The target is a DinB-like domain-containing protein from Thermoactinomycetaceae, possibly a single domain of it. Its site is a largely helical surface bordered by loops, with aromatic side chains and a cluster of histidines. The binder is a 66-residue minibinder with two helices. Every structure and outcome here is computed, and none is measured.

Target sequence: MMDGLKKQTGGMTVNHFLITQFEMGRERLQSFLQSTPETLSDQMPKGFNNTIHWNAGHILTVADALFELKMLPPKYKELFWNGTKPADWTGDVPSLKTLISQLQEQMEPIKETLSDGLEKKLEKPIQLPNGYQMETTGSVVGFNNSHEAIHMGYMNALKRTIEGQSQ

Starting binder: SEERREIFRDLLEEYEELKEEMEELYPRLKSNDGEDPEEREELIAQTIEIMAAAEEQIELLRRILR

Modelled complex:
Amino acid sequence: MMDGLKKQTGGMTVNHFLITQFEMGRERLQSFLQSTPETLSDQMPKGFNNTIHWNAGHILTVADALFELKMLPPKYKELFWNGTKPADWTGDVPSLKTLISQLQEQMEPIKETLSDGLEKKLEKPIQLPNGYQMETTGSVVGFNNSHEAIHMGYMNALKRTIEGQSQ
Amino acid sequence: SEERREIFRDLLEEYEELKEEMEELYPRLKSNDGEDPEEREELIAQTIEIMAAAEEQIELLRRILR
Repeated sequence: MMDGLKKQTGGMTVNHFLITQFEMGRERLQSFLQSTPETLSDQMPKGFNNTIHWNAGHILTVADALFELKMLPPKYKELFWNGTKPADWTGDVPSLKTLISQLQEQMEPIKETLSDGLEKKLEKPIQLPNGYQMETTGSVVGFNNSHEAIHMGYMNALKRTIEGQSQ
Repeated sequence: SEERREIFRDLLEEYEELKEEMEELYPRLKSNDGEDPEEREELIAQTIEIMAAAEEQIELLRRILR
């Protein structure tokens, strides 16, 4: 459909898409986690090094850091950051139900960081080799969307493996 | 910023480990005389997609961090 195609040249087509992609990804993630029995979420089948429970916390914790929200307790990095494993957990760990709620609650704060537009330059841009620069709010959104999609795929593989075992 | 650059270094390591993990899983899925061949094919496809996506991110992050 070609309704006013020249009038759609603004940032709306590009920037809006990344926000929509984030929203769709979080909706898919929410549905996936809500349909996962809690008894499956802590299983770690042979060949895997983490769990659905860990992946949910990991997505939440990395997004908090990438968007600089600073809304999560510091313990979440001890539990869910890169290099952590559920096998090493000690003490209280937020439940999957709690993480599901926090993932939903995180959406509005993230979108608020984007309210000035995705072309807005970061105060401290990341200098890349070869003259490339991660300079804008939009690039952070894109990077986060990819990260969440990869972990969603990994969680899907976990769930299929757990359910496919004849036990 | 330096904080984001450190996050990216950690994510590069994450994706490298994920790719290795999937590369180890893939041959096991192919050699399994699975009781549910439809589920096995779905797992194989998912593993391939994860490896490809991780490789793209590894390449990007290596350029970011070089």

Mutations are always in the binder. Each mutant is compared with the reference, the best design so far.

Binder Thr47, in helix 2, has no lasting contact with the target. Does Thr47Val help or harm binding?

Prediction: It helps, and the mutant becomes the reference. Val47 makes no lasting contact either, though binder Ile64 gains one with target Ile126. The contacts offer no clear explanation, so the effect may be indirect.

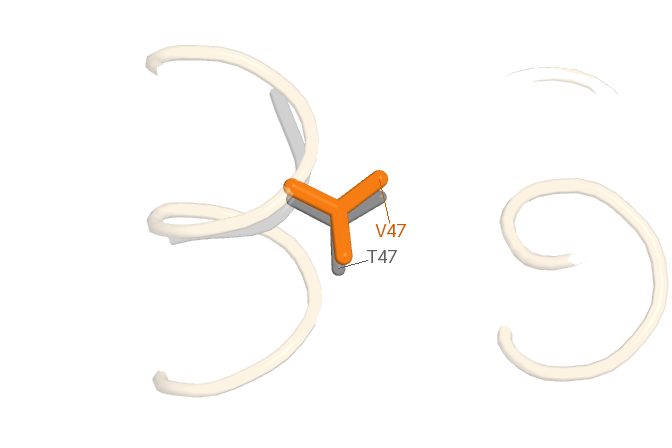
Thr47Val, with no target residue near enough to draw; close-ups show old side chains in gray, new ones in orange and target residues in blue. Here and below, any dashes link polar atoms that lie close in one sampled model; the text follows the consensus of the predictions, so the two can differ.

In helix 1, Glu14 hydrogen-bonds to target His58, His147 and His151, while Ile64 in helix 2 touches target Ile126. Does binding rise after Glu14Gly and Ile64Arg?

Prediction: No, it falls sharply. The model cannot place this mutant reliably. Glycine cannot engage the histidines, and arginine brings charge to a nonpolar contact; either could be responsible.

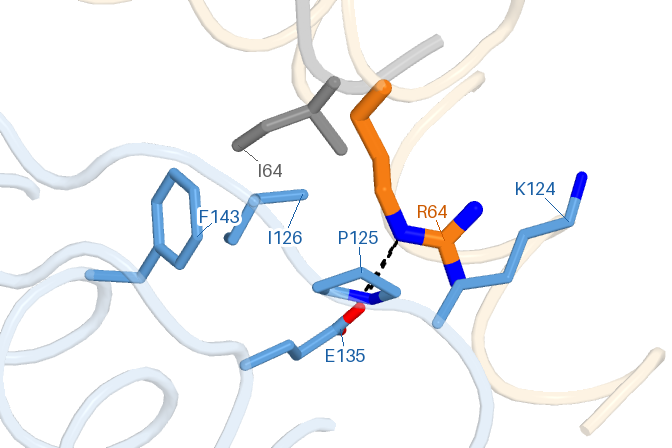
Ile64Arg beside target Ile126, Glu135 and Phe143.

Ser1, at the binder's tip, hydrogen-bonds to target Glu68, and Met22 in helix 1 lies against target Tyr154. Would Ser1Gly with Met22Val make a poorer binder?

Prediction: Yes, a much poorer one. Gly1 loses the hydrogen bond. Val22 still reaches Tyr154, but binder Ile50 no longer does. The shorter side chain may disturb packing there, though neither mutation is tested alone.

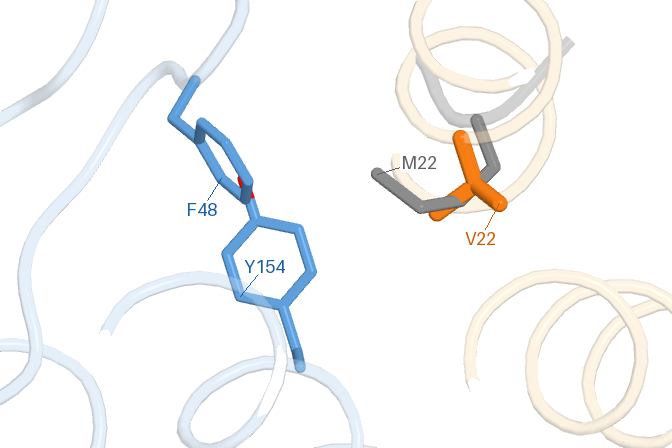
Met22Val with target Phe48 and Tyr154.

Ile7 in helix 1 nestles against target Ala65, Leu66 and Trp81, and Ile64 touches target Ile126. Do Ile7Val and Ile64Val help or harm?

Prediction: They help, and both enter the reference. Val7 keeps all three partners, Val64 moves to target Phe143, and binder Glu3 gains a salt bridge with target Lys70. Slightly smaller nonpolar groups may let the helices settle better, but the credit belongs to the pair.

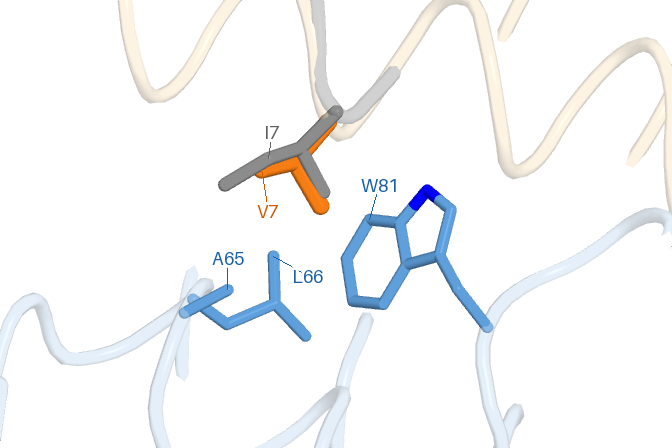
Ile7Val with target Ala65, Leu66 and Trp81.

Leu25 in helix 1 rests on target Phe48, and Leu43 in helix 2 on target Ala157. Does binding rise after Leu25Val and Leu43Asp?

Prediction: No, it falls steeply. No dependable binding arrangement emerges. Altering two nonpolar contacts at once may remove too much support.

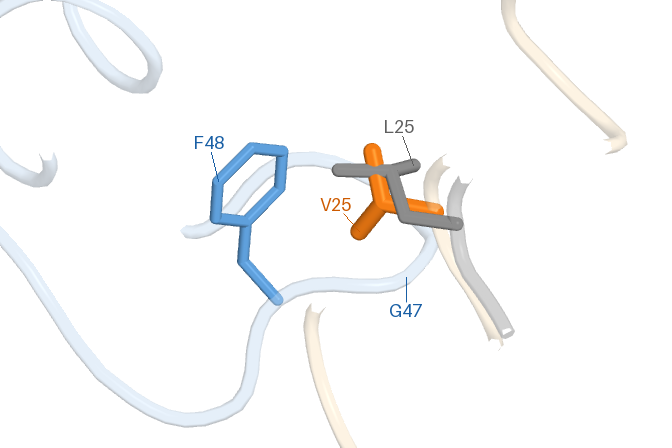
Leu25Val near target Gly47 and Phe48.

Suppose Leu25Val alone changes the residue resting on target Phe48. Would the binder be poorer?

Prediction: Yes, far poorer. Val25 meets target Gly47 instead, while binder Met22 picks up Phe48. Leucine's extra length apparently matters for reaching that ring.

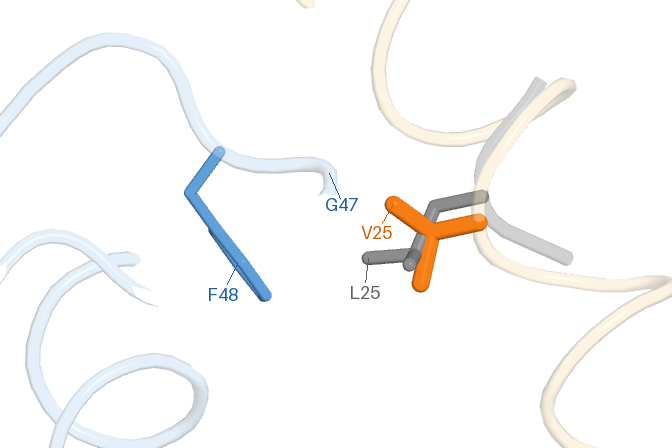
Leu25Val as a single mutation, with target Gly47 and Phe48.

Leu18 in helix 1 contacts target Tyr154. Gln46 in helix 2 lies over target Gly153 and Ala157 and hydrogen-bonds to Asn156. Do Leu18Ile and Gln46Ile help or harm?

Prediction: They harm, considerably. Ile46 touches Ala157 and Arg160 but cannot make the hydrogen bond. Ile18 keeps Tyr154, yet binder Glu21 and Ile50 stop packing against it. Branching close to the backbone may fit poorly at either position.

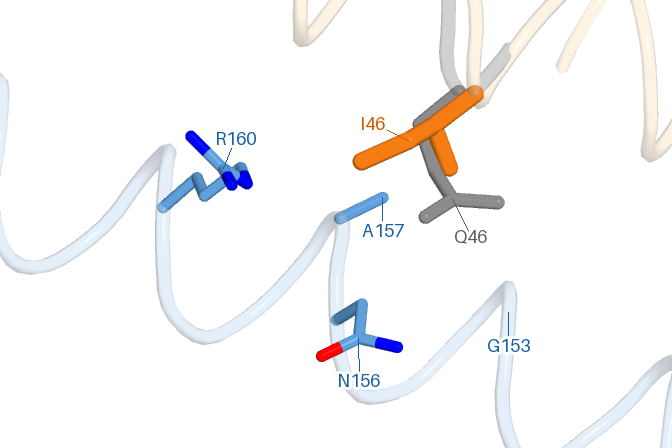
Gln46Ile with target Gly153, Asn156, Ala157 and Arg160.

In helix 1, Phe8 sits against target Leu66, Glu135 and Phe143, while Glu13 only grazes target Asn82. Does binding rise after Phe8Tyr and Glu13Gln?

Prediction: Yes, it rises, and the reference takes both. Tyr8 retains the ring's contacts and adds a hydrogen bond to Glu135, while Gln13 stays marginal. The new bond is a plausible cause, although removing Glu13's charge could also contribute.

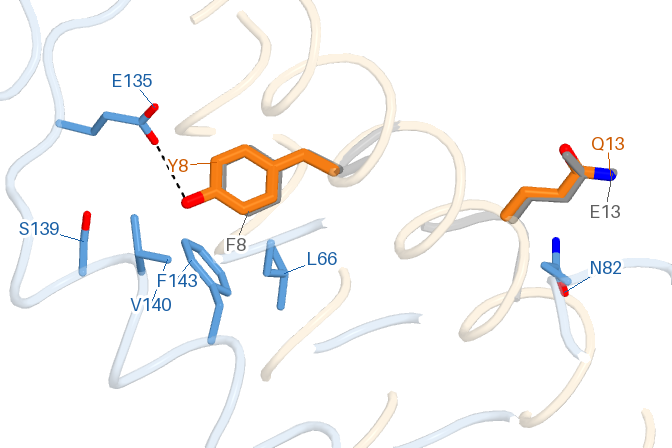
Phe8Tyr and Glu13Gln with target Leu66, Asn82, Glu135 and Phe143.

Arg28 in helix 1 is near the similarly charged target Lys46, and Glu41 in helix 2 has no persistent partner on the target. Would Arg28Gln with Glu41Ala make a poorer binder?

Prediction: No, about as good as before, so the reference stands. Gln28 just brushes target Gly47, and Ala41 remains out of contact. Any repulsion relieved at this edge seems to matter little.

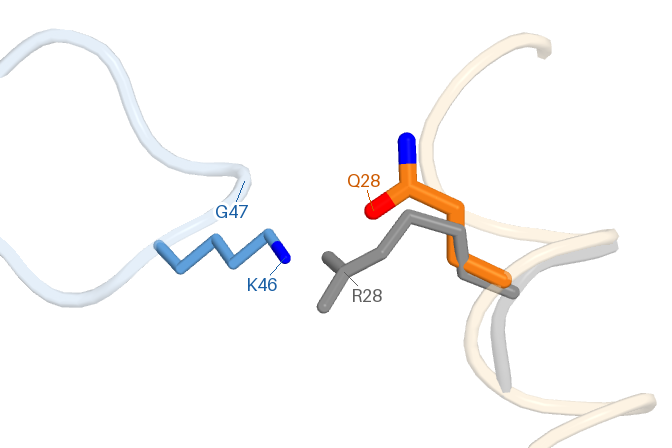
Arg28Gln near target Lys46 and Gly47.

Arg4 in helix 1 forms a salt bridge with target Glu68, hydrogen-bonds to the Leu66 backbone and leans on Leu122 and Val140. Does Arg4Phe help or harm?

Prediction: It harms, greatly. Phe4 touches Leu66 and Val140 but makes neither polar interaction, and binder Ser1 loses its bond to Glu68. This spot seems to need arginine's charged tip as well as its long stem.

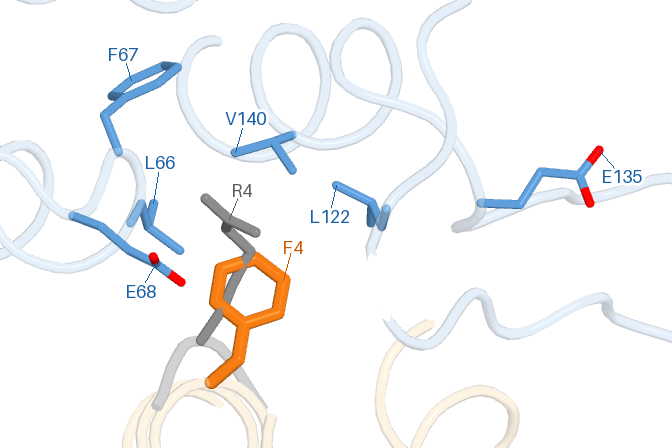
Arg4Phe with target Leu66, Glu68, Leu122 and Val140.

Leu18 lies against target Tyr154, and Leu43 against target Ala157. Does binding rise after Leu18Ile and Leu43Asp?

Prediction: No, it falls. Ile18 keeps its partner. Asp43 forms a salt bridge with target Arg160, while binder Glu39 loses its own, so one ion pair may merely replace another.

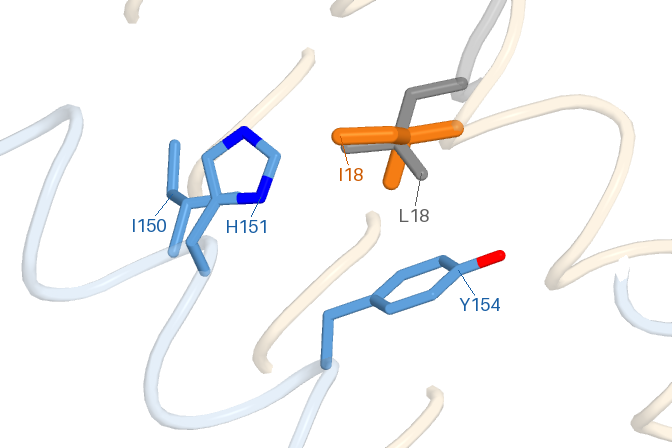
Leu18Ile with target Ile150, His151 and Tyr154.

In helix 1, Glu3 pairs with target Lys70 but is also near Glu68, and Leu11 touches target Leu66 and His147. Would Glu3Lys with Leu11Phe make a poorer binder?

Prediction: Yes, a poorer one. Lys3 finds no stable partner. Phe11 adds target Val62 and Phe143, but binder Arg4 loses its bond to the Leu66 backbone. The lost salt bridge or crowding by the ring could outweigh the added contacts.

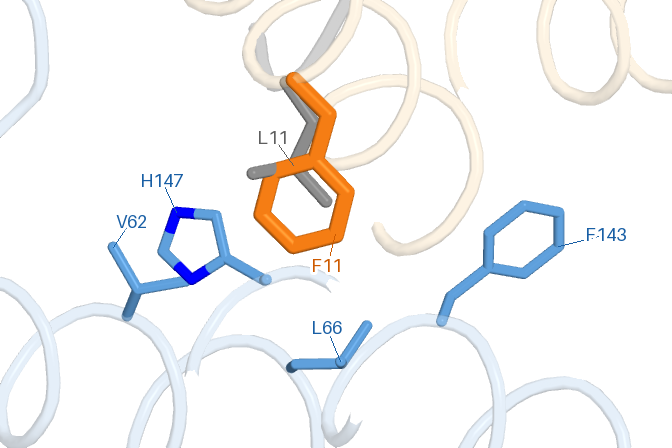
Leu11Phe with target Val62, Leu66, Phe143 and His147.

Consider again Leu43, which covers target Ala157. Does Leu43Asp by itself help or harm?

Prediction: It harms. Asp43 pairs with target Arg160 but gives up Ala157. Binder Glu39 and Glu42 already engage that arginine, so another acid probably offers less than the nonpolar contact did.

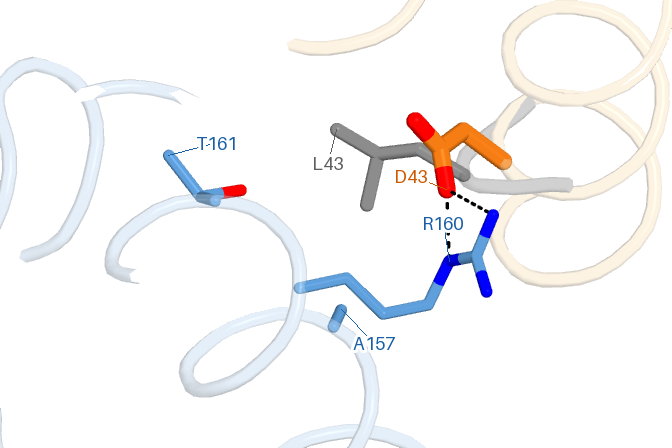
Leu43Asp with target Ala157, Arg160 and Thr161.

Leu25 contacts target Phe48, and Glu39 in helix 2 forms a salt bridge with target Arg160. Does binding rise after Leu25Ser and Glu39Pro?

Prediction: No, it falls. Ser25 only skims target Gly47, and Pro39 holds no contact. As with valine, a shorter residue at 25 misses Phe48, though the lost salt bridge may share the blame.

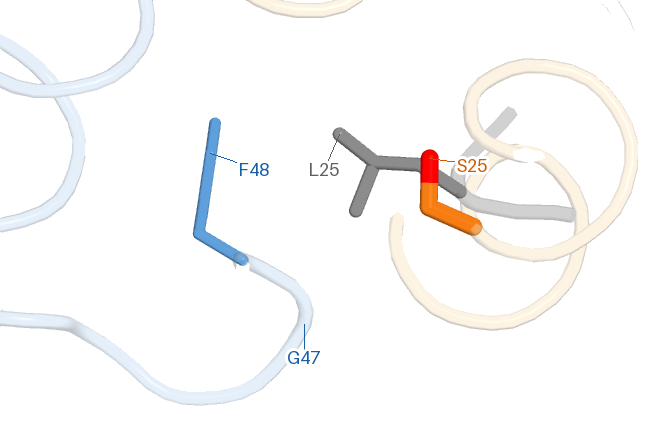
Leu25Ser near target Gly47 and Phe48.

Tyr15 in helix 1 lies across target His147 and Ile150, and Ile50 in helix 2 covers target Gly153 and Tyr154. Would Tyr15Ser with Ile50Asn make a poorer binder?

Prediction: Yes, a far poorer one. Its position on the target becomes uncertain. Putting small polar groups at both sites probably strips too much packing from the middle of the interface.

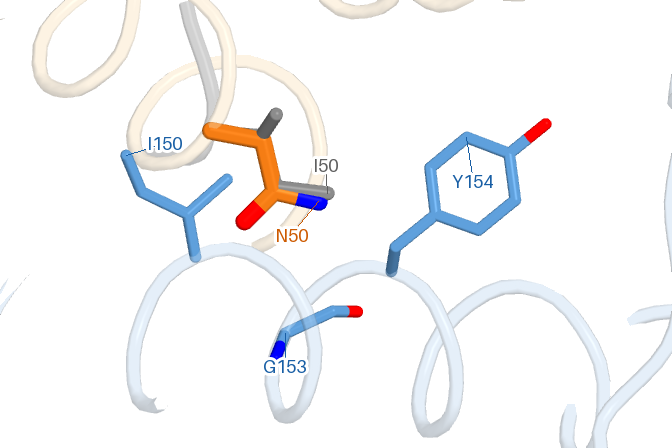
Ile50Asn with target Ile150, Gly153 and Tyr154.

Tyr15 contacts target His147 and Ile150, while Gln46 touches target Gly153 and hydrogen-bonds to Asn156. Do Tyr15Phe and Gln46Ile help or harm?

Prediction: They harm. Phe15 keeps both partners and adds target Phe143, while Ile46 retains only Gly153. Both mutants carrying Ile46 lose the Asn156 bond and fare worse, which suggests that it matters without isolating it.

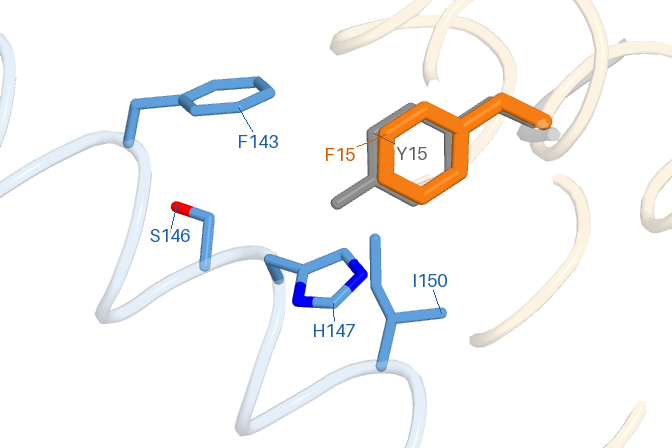
Tyr15Phe with target Phe143, Ser146, His147 and Ile150.

The best design overall carries Ile7Val, Phe8Tyr, Glu13Gln, Thr47Val and Ile64Val. It is predicted to bind far better than the start, with a confidently modelled interface.

Final binder: SEERREVYRDLLQEYEELKEEMEELYPRLKSNDGEDPEEREELIAQVIEIMAAAEEQIELLRRVLR

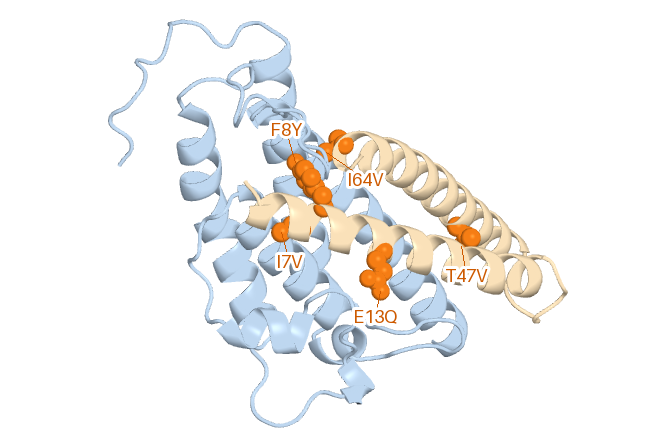
The final complex, with the target pale blue, the binder pale orange and side chains that differ from the start as orange spheres.

What does this target want from a binder? The predictions most clearly favor arginine at binder position 4, facing target Glu68 and the Leu66 backbone, and leucines at 25 and 43, against target Phe48 and Ala157. They also favor valine at 47, away from the interface.

On the evidence of paired mutations, they favor compact nonpolar residues at 7 and 64 and a tyrosine at 8 that can hydrogen-bond to target Glu135. They also support keeping Glu14 at the target's histidines, Gln46 at target Asn156, and the binder's Tyr15, Leu18, Met22 and Ile50 around target Ile150 and Tyr154.

The changes to avoid, in these predictions, are shortening position 25, trading Arg4 for a nonpolar ring, and giving up packing at 43 for another acid beside target Arg160. A new contact is no guarantee of improvement when it costs an existing one.